User: The target is a DUF721 domain-containing protein: MTSALDGVLARVEPKTPLARLQRVWPGVVGPVLTPHATPTAMSGDGVVTVTCDAAVWAQEMDLLAYELIDRLNAELGPGTVRELRCRATDSAAWARQRRPRRKTERK

The starting antibody Fv, numbered sequentially along each chain (HC heavy, LC light), is: VH: QVQLQETGGGLVQPGASMKLSCKASGFSISNYYMYWVRQRPGQGLEWVAWIGKDGSYTDYNDKVKGRATITRDTSSNTAYLQMSSLTSEDTAVYYCARTDDSSSYWGQGTTVTVSS VL: DIVLTQTPLTLPVSPGQRATISCRASQSLNLVSLKVLQWYQQKPGQPPKLLVYWASNLASGVPARFSGSGSGTDFTLTIHPVEPEDFATYFCQQDKEWPLTFGGGTKLEIK

Computed backbone of the complex, before any changes:
């Protein structure tokens, strides 16, 4: 249970574990991966859902997972992130639901 | 057609501040990462600043960190770079850019000259 | 920071010949399956133009006489045959990690 003073200090930083992770994410994963991999959810036991815009990026994230988890926990505190669960949006039927593509509007 | 246009350069005194603008057309800046890159006279290119798609994340070259601010205004489709405490080391052509994996779009640049 | 060292600084060639420009990185630019090294062309008074991304992929609209190769710390840009419009300065660039860095440039000059 946090005191009122703890609540005031929390206002200076992101309020949720996901928001804290999202703040450090671009610096940790670097300029190539950031546009293609977004942390979209985080469980209370440290499982991070990473939404990738294609299967190749989910695969790259999986291959780097140990290193990325170490870097994330160096920023967030030991044991904060336990697993990166990478999911590609184009690997199933939900690709049929995305807006018709223009070359300049690709995500 | 994707275009970027930088404005706001000119001659400034040492210690002064500047604010550069990058007007985008042909795409919405809310969908892309935007960069500022500078080129000192007769020299190579140096990354200056970066802003994320939603505007909530920014990062800077260490040489300008603490005195540079990158922002954007999605309603005017314009990115900005503000820098303070300018020195002769900041004399350069400043480019804004949108780079994707396979493509790169740059403005024509705006020249900032910090008098000695 | 990853330092990119280009050689030569100036490369005189005649139209029709082959030009080879080298970029050496202070650490590997391999990111698992990717080689995160780009090549840009810049003519006086113009912004840089992307030629090659991820070591060897030509950007759209770039003529086939340009090619990139390499991995790890050693990369090359080859122009063959050199055309009159190719006389310009060429930069390598990495975005494997922050900060983004550029090589110092190689000026391709008419011999």
């Amino acid at each position: 249970m946090t005191s009122a003073l703890d609540g005031v200090l929390a206002r200076v930083e992101p309020k949720t574990p996901l928001a804290r992770l999202q703040r450090v994410w671009p610096g940790v994963v670097g300029p190539v991966l950031t546009p293609h991999a977004t942390p979209t959810a985080m469980s209370g036991d440290g499982v991070v859902t990473v939404t990738c815009d294609a299967a190749v990026w989910a695969q790259e994230m999986d291959l780097l997972a140990y290193e990325l988890i170490d870097r994330l926990n160096a920023e967030l505190g030991p044991g904060t992130v336990r697993e990166l669960r990478c999911r590609a949006t184009d690997s199933a039927a939900w690709a049929r639901q995305r807006r018709p593509r223009r070359k300049t509007e690709r995500k | 057609q994707v275009q970027l246009q930088e404005t706001g350069g000119g001659l400034v005194q040492p210690g002064a501040s500047m604010k550069l603008s990058c007007k985008a057309s042909g795409f919405s800046i809310s969908n892309y990462y935007m960069y500022w890159v500078r080129q000192r006279p007769g020299q190579g290119l140096e990354w200056v600043a970066w802003i994320g798609k939603d505007g909530s994340y920014t990062d800077y070259n260490d040489k300008v960190k603490g005195r540079a601010t990158i922002t954007r205004d999605t309603s005017s489709n314009t990115a900005y770079l503000q820098m303070s405490s300018l020195t002769s080391e900041d004399t350069a052509v400043y480019y804004c850019a949108r780079t994707d994996d396979s493509s790169s779009y740059w403005g024509q640049g705006t020249t900032v000259t910090v008098s000695s | 920071d990853i330092v990119l060292t280009q050689t030569p600084l100036t490369l005189p060639v005649s139209p029709g010949q082959r030009a080879t420009i080298s970029c050496r990185a202070s650490q590997s630019l391999n990111l698992v399956s990717l080689k995160v090294l780009q090549w840009y062309q810049q003519k006086p008074g113009q912004p840089p133009k992307l030629l090659v991304y991820w070591a060897s992929n030509l950007a759209s609209g770039v003529p086939a006489r340009f090619s990139g190769s390499g991995s790890g710390t050693d990369f090359t840009l080859t122009i063959h045959p050199v055309e009159p419009e190719d006389f310009a300065t060429y930069f390598c660039q990495q975005d494997k990690e922050w900060p983004l860095t550029f090589g110092g440039g190689t000026k391709l000059e008419i011999k």

All structures and binding effects here are computed from a model's assessment of the interface, not measured.

What happens with LC L100Y?

Expert: LC L100, in CDR-L3, rests against target P31. The replacement is predicted to impair binding severely. The mutant cannot be placed reliably on the target, so its contacts are unknown. The space beside the proline may suit leucine's shape better than a large, rigid ring. The starting design stays.

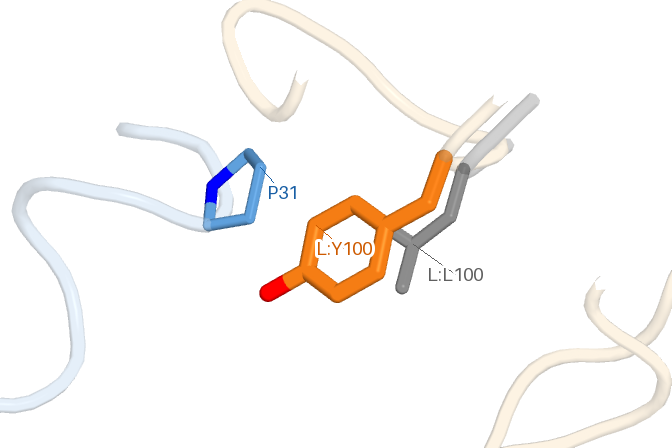
LC L100Y near target P31, with the old side chain gray, the new one orange and target residues blue. Dashes in these pictures mark polar contacts in a single prediction; the description keeps to bonds found in a majority of the models.

User: What about HC Y33D?

Expert: HC Y33, in CDR-H1, lies against target T34 and P35. Aspartate is predicted to improve binding, although it only grazes P35. An aromatic ring may crowd this spot, and a shorter side chain could let neighboring loops settle better. This mutant becomes the best design so far, and the next replacement builds on it.

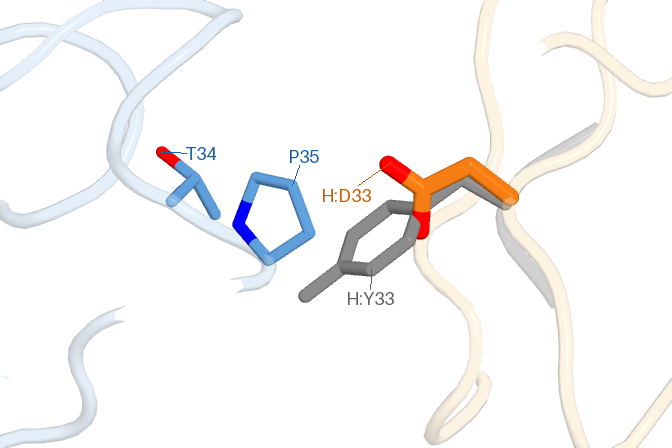
HC Y33D beside target T34 and P35.

User: How does HC K53H fare?

Expert: HC K53, in CDR-H2, hydrogen-bonds to the backbone of target P35. Histidine is expected to reduce affinity. It barely reaches P35, the bond is gone, and the binder shifts on the target. Lysine's long, flexible chain probably delivers a donor where histidine cannot, so lysine stays.

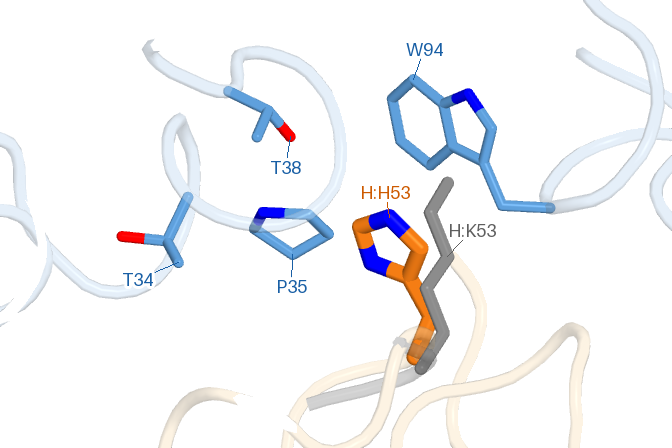
HC K53H with target T34, P35, T38 and W94, the old binder overlaid on the new pose.

User: And LC L100M?

Expert: This again replaces the leucine touching target P31, and the prediction is impaired binding. Methionine makes no lasting contact with the target. Both residues are hydrophobic, which suggests that leucine's branched shape matters too. Leucine is retained.

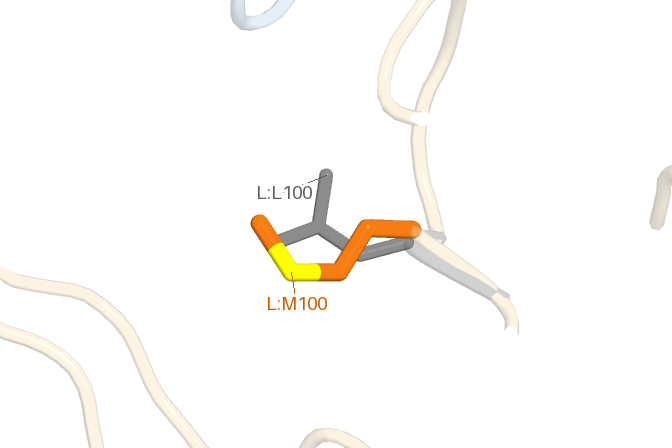
LC L100M, the old binder overlaid on the new pose, with no target residue near enough to draw.

User: What does HC D101S do?

Expert: HC D101, in CDR-H3, sits against target H36 and hydrogen-bonds to it. A large reduction in affinity is expected. Serine has no stable target contact, and a new backbone-to-backbone hydrogen bond between LC D95 and target V32 does not compensate. Serine probably lacks the reach and charge that suit a carboxylate to this histidine. Aspartate stays.

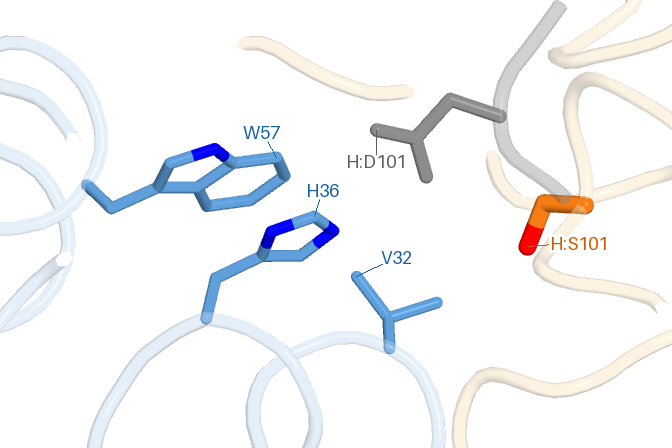
HC D101S among target V32, H36 and W57.

User: What is the prediction for LC L100N?

Expert: Here the leucine against target P31 gives way to a polar residue of similar size. This mutant is predicted to impair binding greatly and is dropped. Asparagine only brushes P31, and its amide is likely a poor partner for the nonpolar ring. Taken with tyrosine and methionine, it suggests that both shape and hydrophobicity count here.

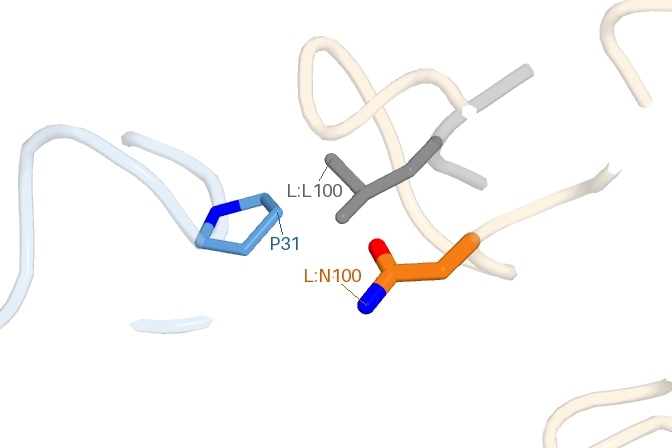
LC L100N next to target P31.

User: How about LC S33G?

Expert: LC S33, in CDR-L1, forms a hydrogen bond with target E60. Glycine is expected to reduce affinity sharply. It keeps only a faint contact with E60, and LC L31 loses its contact with target L64. Removing the hydroxyl takes a donor away from the carboxylate, and glycine may also loosen the loop. Serine remains.

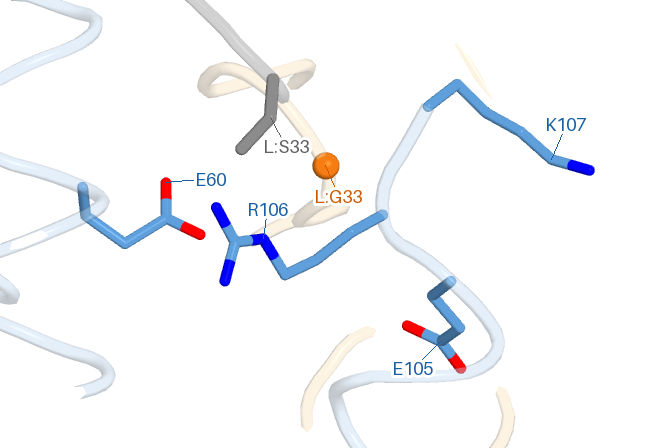
LC S33G with target E60, E105, R106 and K107.

User: What follows from LC W98I?

Expert: LC W98, in CDR-L3, covers target G30 and P31 and hydrogen-bonds to the backbone of target P26. Binding is predicted to be strongly impaired, so tryptophan stays. Isoleucine keeps only the P31 contact, and HC Y57 loses its bond to the backbone of target Q22. New contacts, HC W50 against target P31 and a hydrogen bond from the HC A68 backbone to target R11, do not make up for this. The broad indole probably covers this stretch as a small aliphatic group cannot.

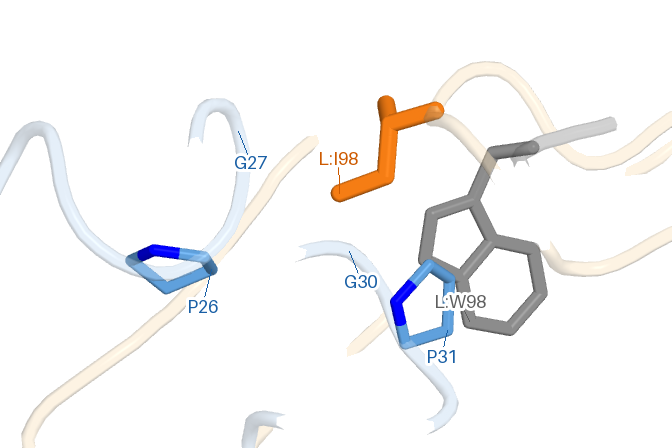
LC W98I alongside target P26, G27, G30 and P31.

User: And LC V36L?

Expert: LC V36, in CDR-L1, touches target V32. Leucine is expected to enhance affinity. It keeps that contact, while target V32 gains LC D95 as a partner and loses LC L31. The longer hydrophobic side chain may fill the space around the target valine more snugly. LC V36L joins HC Y33D in the best design so far.

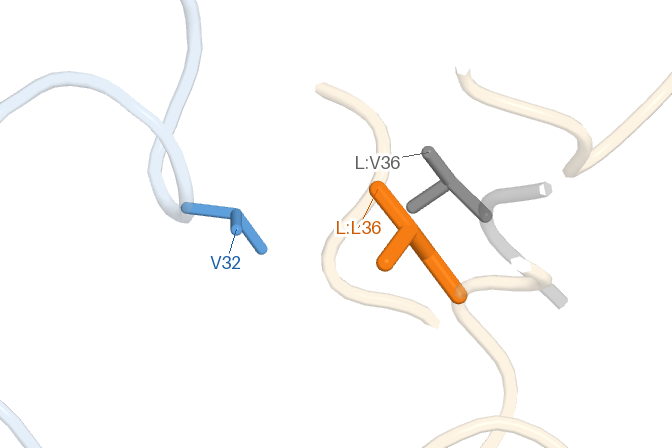
LC V36L beside target V32.

User: What happens with HC D33F?

Expert: HC D33 makes only glancing contact with target P35. Phenylalanine is predicted to impair binding. Its ring lies against target T34 and P35, as the original tyrosine did, but the binder shifts and HC Y57 no longer packs against target Q22 and T34. Both aromatics fare worse than aspartate, suggesting that a ring here gains local contact at the expense of the wider fit. Aspartate is kept.

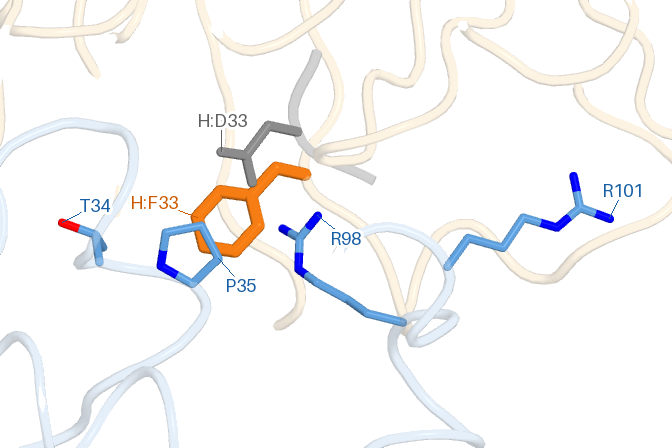
HC D33F with target T34, P35, R98 and R101.

User: How does HC S102F turn out?

Expert: HC S102, in CDR-H3, has no consistent contact with the target. Reduced affinity is expected for this mutant, and it is set aside. Phenylalanine finds no steady partner either, though framework residue HC T71 gains a contact with target G7. The contacts do not explain the loss.

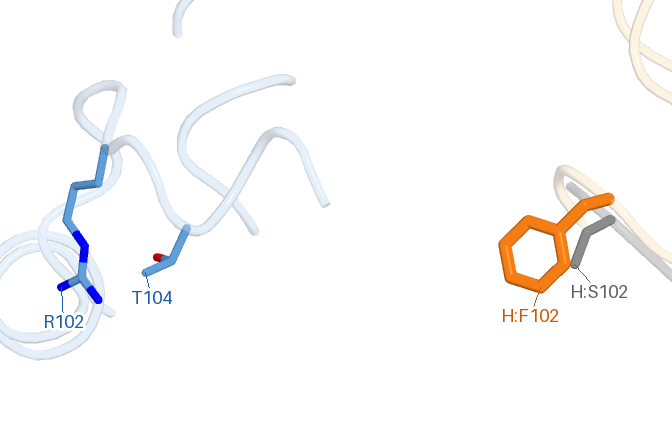
HC S102F with target R102 and T104.

User: What about HC S102L?

Expert: The same serine, without a regular target partner, becomes leucine. The replacement is predicted to impair binding severely. Leucine also fails to engage the target, so the contacts again offer no explanation. Larger hydrophobic residues may disturb the loop that presents HC D101. Serine stays.

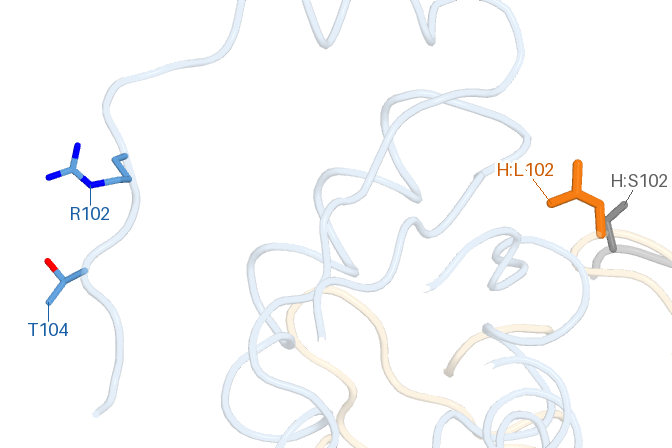
HC S102L with target R102 and T104.

User: What does LC L34Y do?

Expert: LC L34, in CDR-L1, leans on target W57. Tyrosine is predicted to improve binding. It touches both W57 and target E60, and more of the loop engages that glutamate: LC L31 packs against it, and the backbones of LC V32 and LC S33 hydrogen-bond to it. The aromatic ring probably suits the tryptophan while helping to orient the loop toward the carboxylate. The best design so far now also carries LC L34Y.

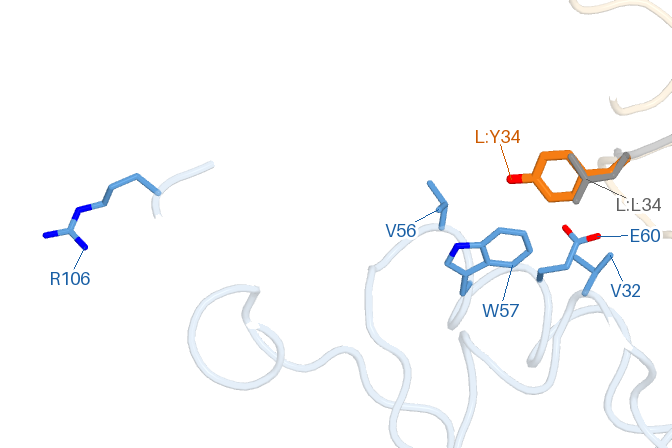
LC L34Y among target V32, V56, W57, E60 and R106.

User: And LC L31S?

Expert: LC L31, in the same loop, nestles against target L33, E60 and L64. Serine is expected to reduce affinity greatly. No dependable bound arrangement emerges, so new contacts cannot be assigned. A small polar residue would probably leave the hydrophobic patch formed by the target leucines unfilled. LC L31 is retained.

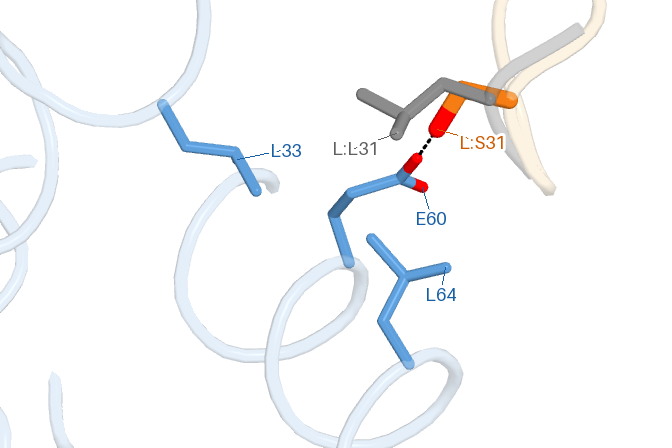
LC L31S near target L33, E60 and L64.

User: What is predicted for LC D95T?

Expert: LC D95, in CDR-L3, sits against target V32. Predicted binding is essentially unchanged. Threonine only skims target P31 and V32, which suggests that neither aspartate's charge nor its closer contact is critical. The replacement is not carried forward.

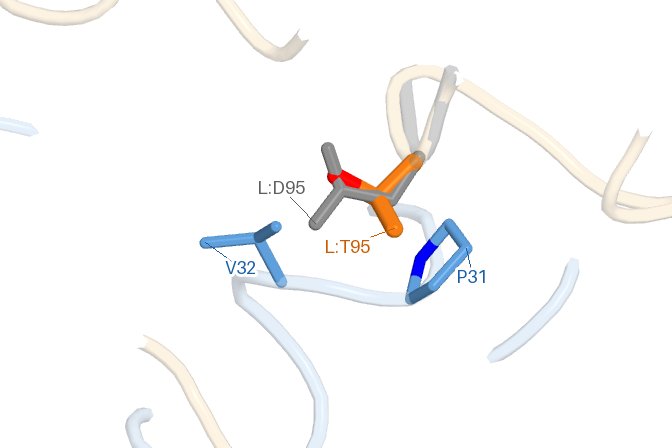
LC D95T beside target P31 and V32.

User: How about HC I51Y?

Expert: HC I51, in CDR-H2, touches target D6. Affinity is expected to stay about the same. Tyrosine holds no steady target contact and the binder shifts, so the isoleucine's contact with D6 probably contributes little. The best design so far keeps isoleucine.

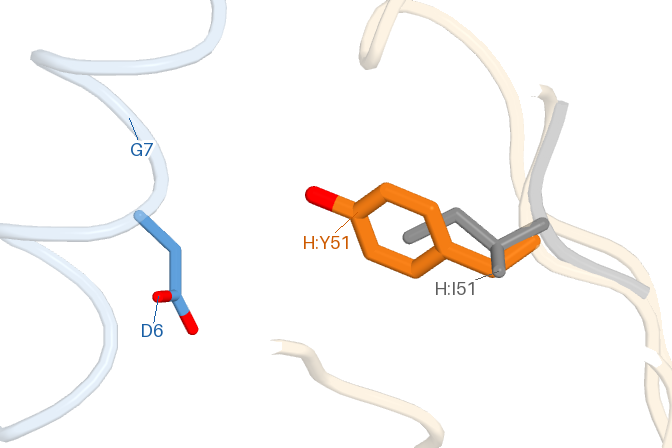
HC I51Y with target D6 and G7.

User: What happens with HC S28A?

Expert: HC S28, in CDR-H1, has no persistent target contact. Alanine is predicted to leave binding much as it is. It makes no stable contact either, while HC D73 and HC S75 gain hydrogen bonds to target S3. Such bonds near the target's N-terminus may add little. Serine is kept.

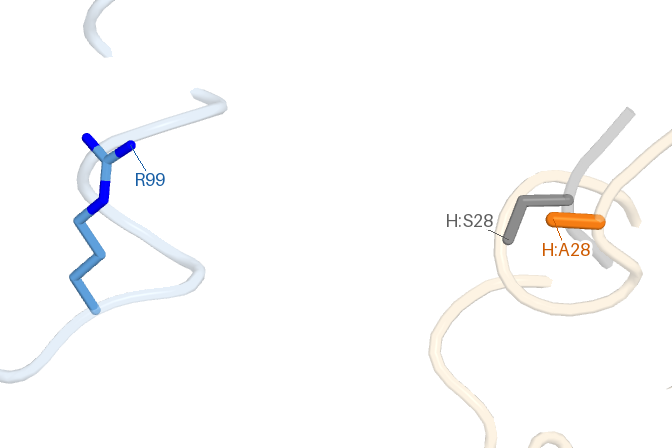
HC S28A with target R99.

User: Which design is best overall?

Expert: The design combining HC Y33D, LC V36L and LC L34Y, which is predicted to improve binding greatly over the start.

Its sequence is: VH: QVQLQETGGGLVQPGASMKLSCKASGFSISNYDMYWVRQRPGQGLEWVAWIGKDGSYTDYNDKVKGRATITRDTSSNTAYLQMSSLTSEDTAVYYCARTDDSSSYWGQGTTVTVSS VL: DIVLTQTPLTLPVSPGQRATISCRASQSLNLVSYKLLQWYQQKPGQPPKLLVYWASNLASGVPARFSGSGSGTDFTLTIHPVEPEDFATYFCQQDKEWPLTFGGGTKLEIK

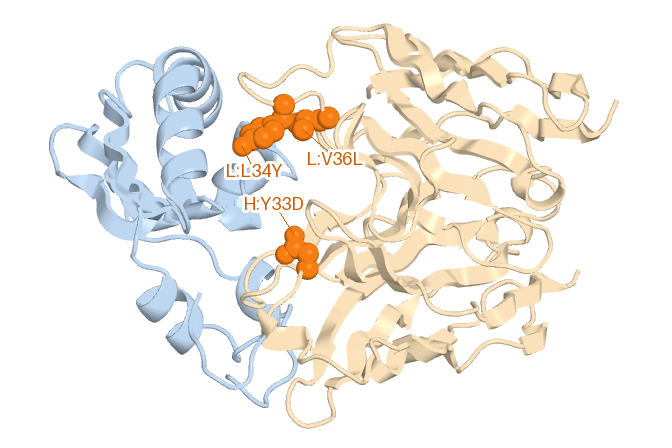
The final complex, with the target pale blue, the binder pale orange and side chains that differ from the start as orange spheres.

User: What does this target want from a binder?

Expert: The predictions favor a CDR-L1 that combines hydrophobic packing with hydrogen bonds to target E60. That means leucine at LC 31 against target L33 and L64, a serine hydroxyl at LC 33 for E60, tyrosine at LC 34 across target W57 and E60, and leucine at LC 36 on target V32. In CDR-L3, they favor a broad tryptophan at LC 98 over target G30 and P31, with a branched, nonpolar leucine at LC 100 beside that proline.

On the heavy chain, they favor polar side chains of suitable reach: lysine at HC 53 for the backbone of target P35, aspartate at HC 101 for target H36, and a short aspartate at HC 33. HC W50 and HC Y57 also cover target P26 and T34 in the final model, though no mutant tests them.

The predictions argue against aromatic rings at HC 33, bulky hydrophobic residues at HC 102, and tyrosine, methionine or asparagine at LC 100. Smaller replacements at LC 31, LC 33, LC 98 and HC 101 are all expected to reduce affinity greatly. More contact at a single position is not enough, since a side chain appears to help only when the surrounding loops also fit the target.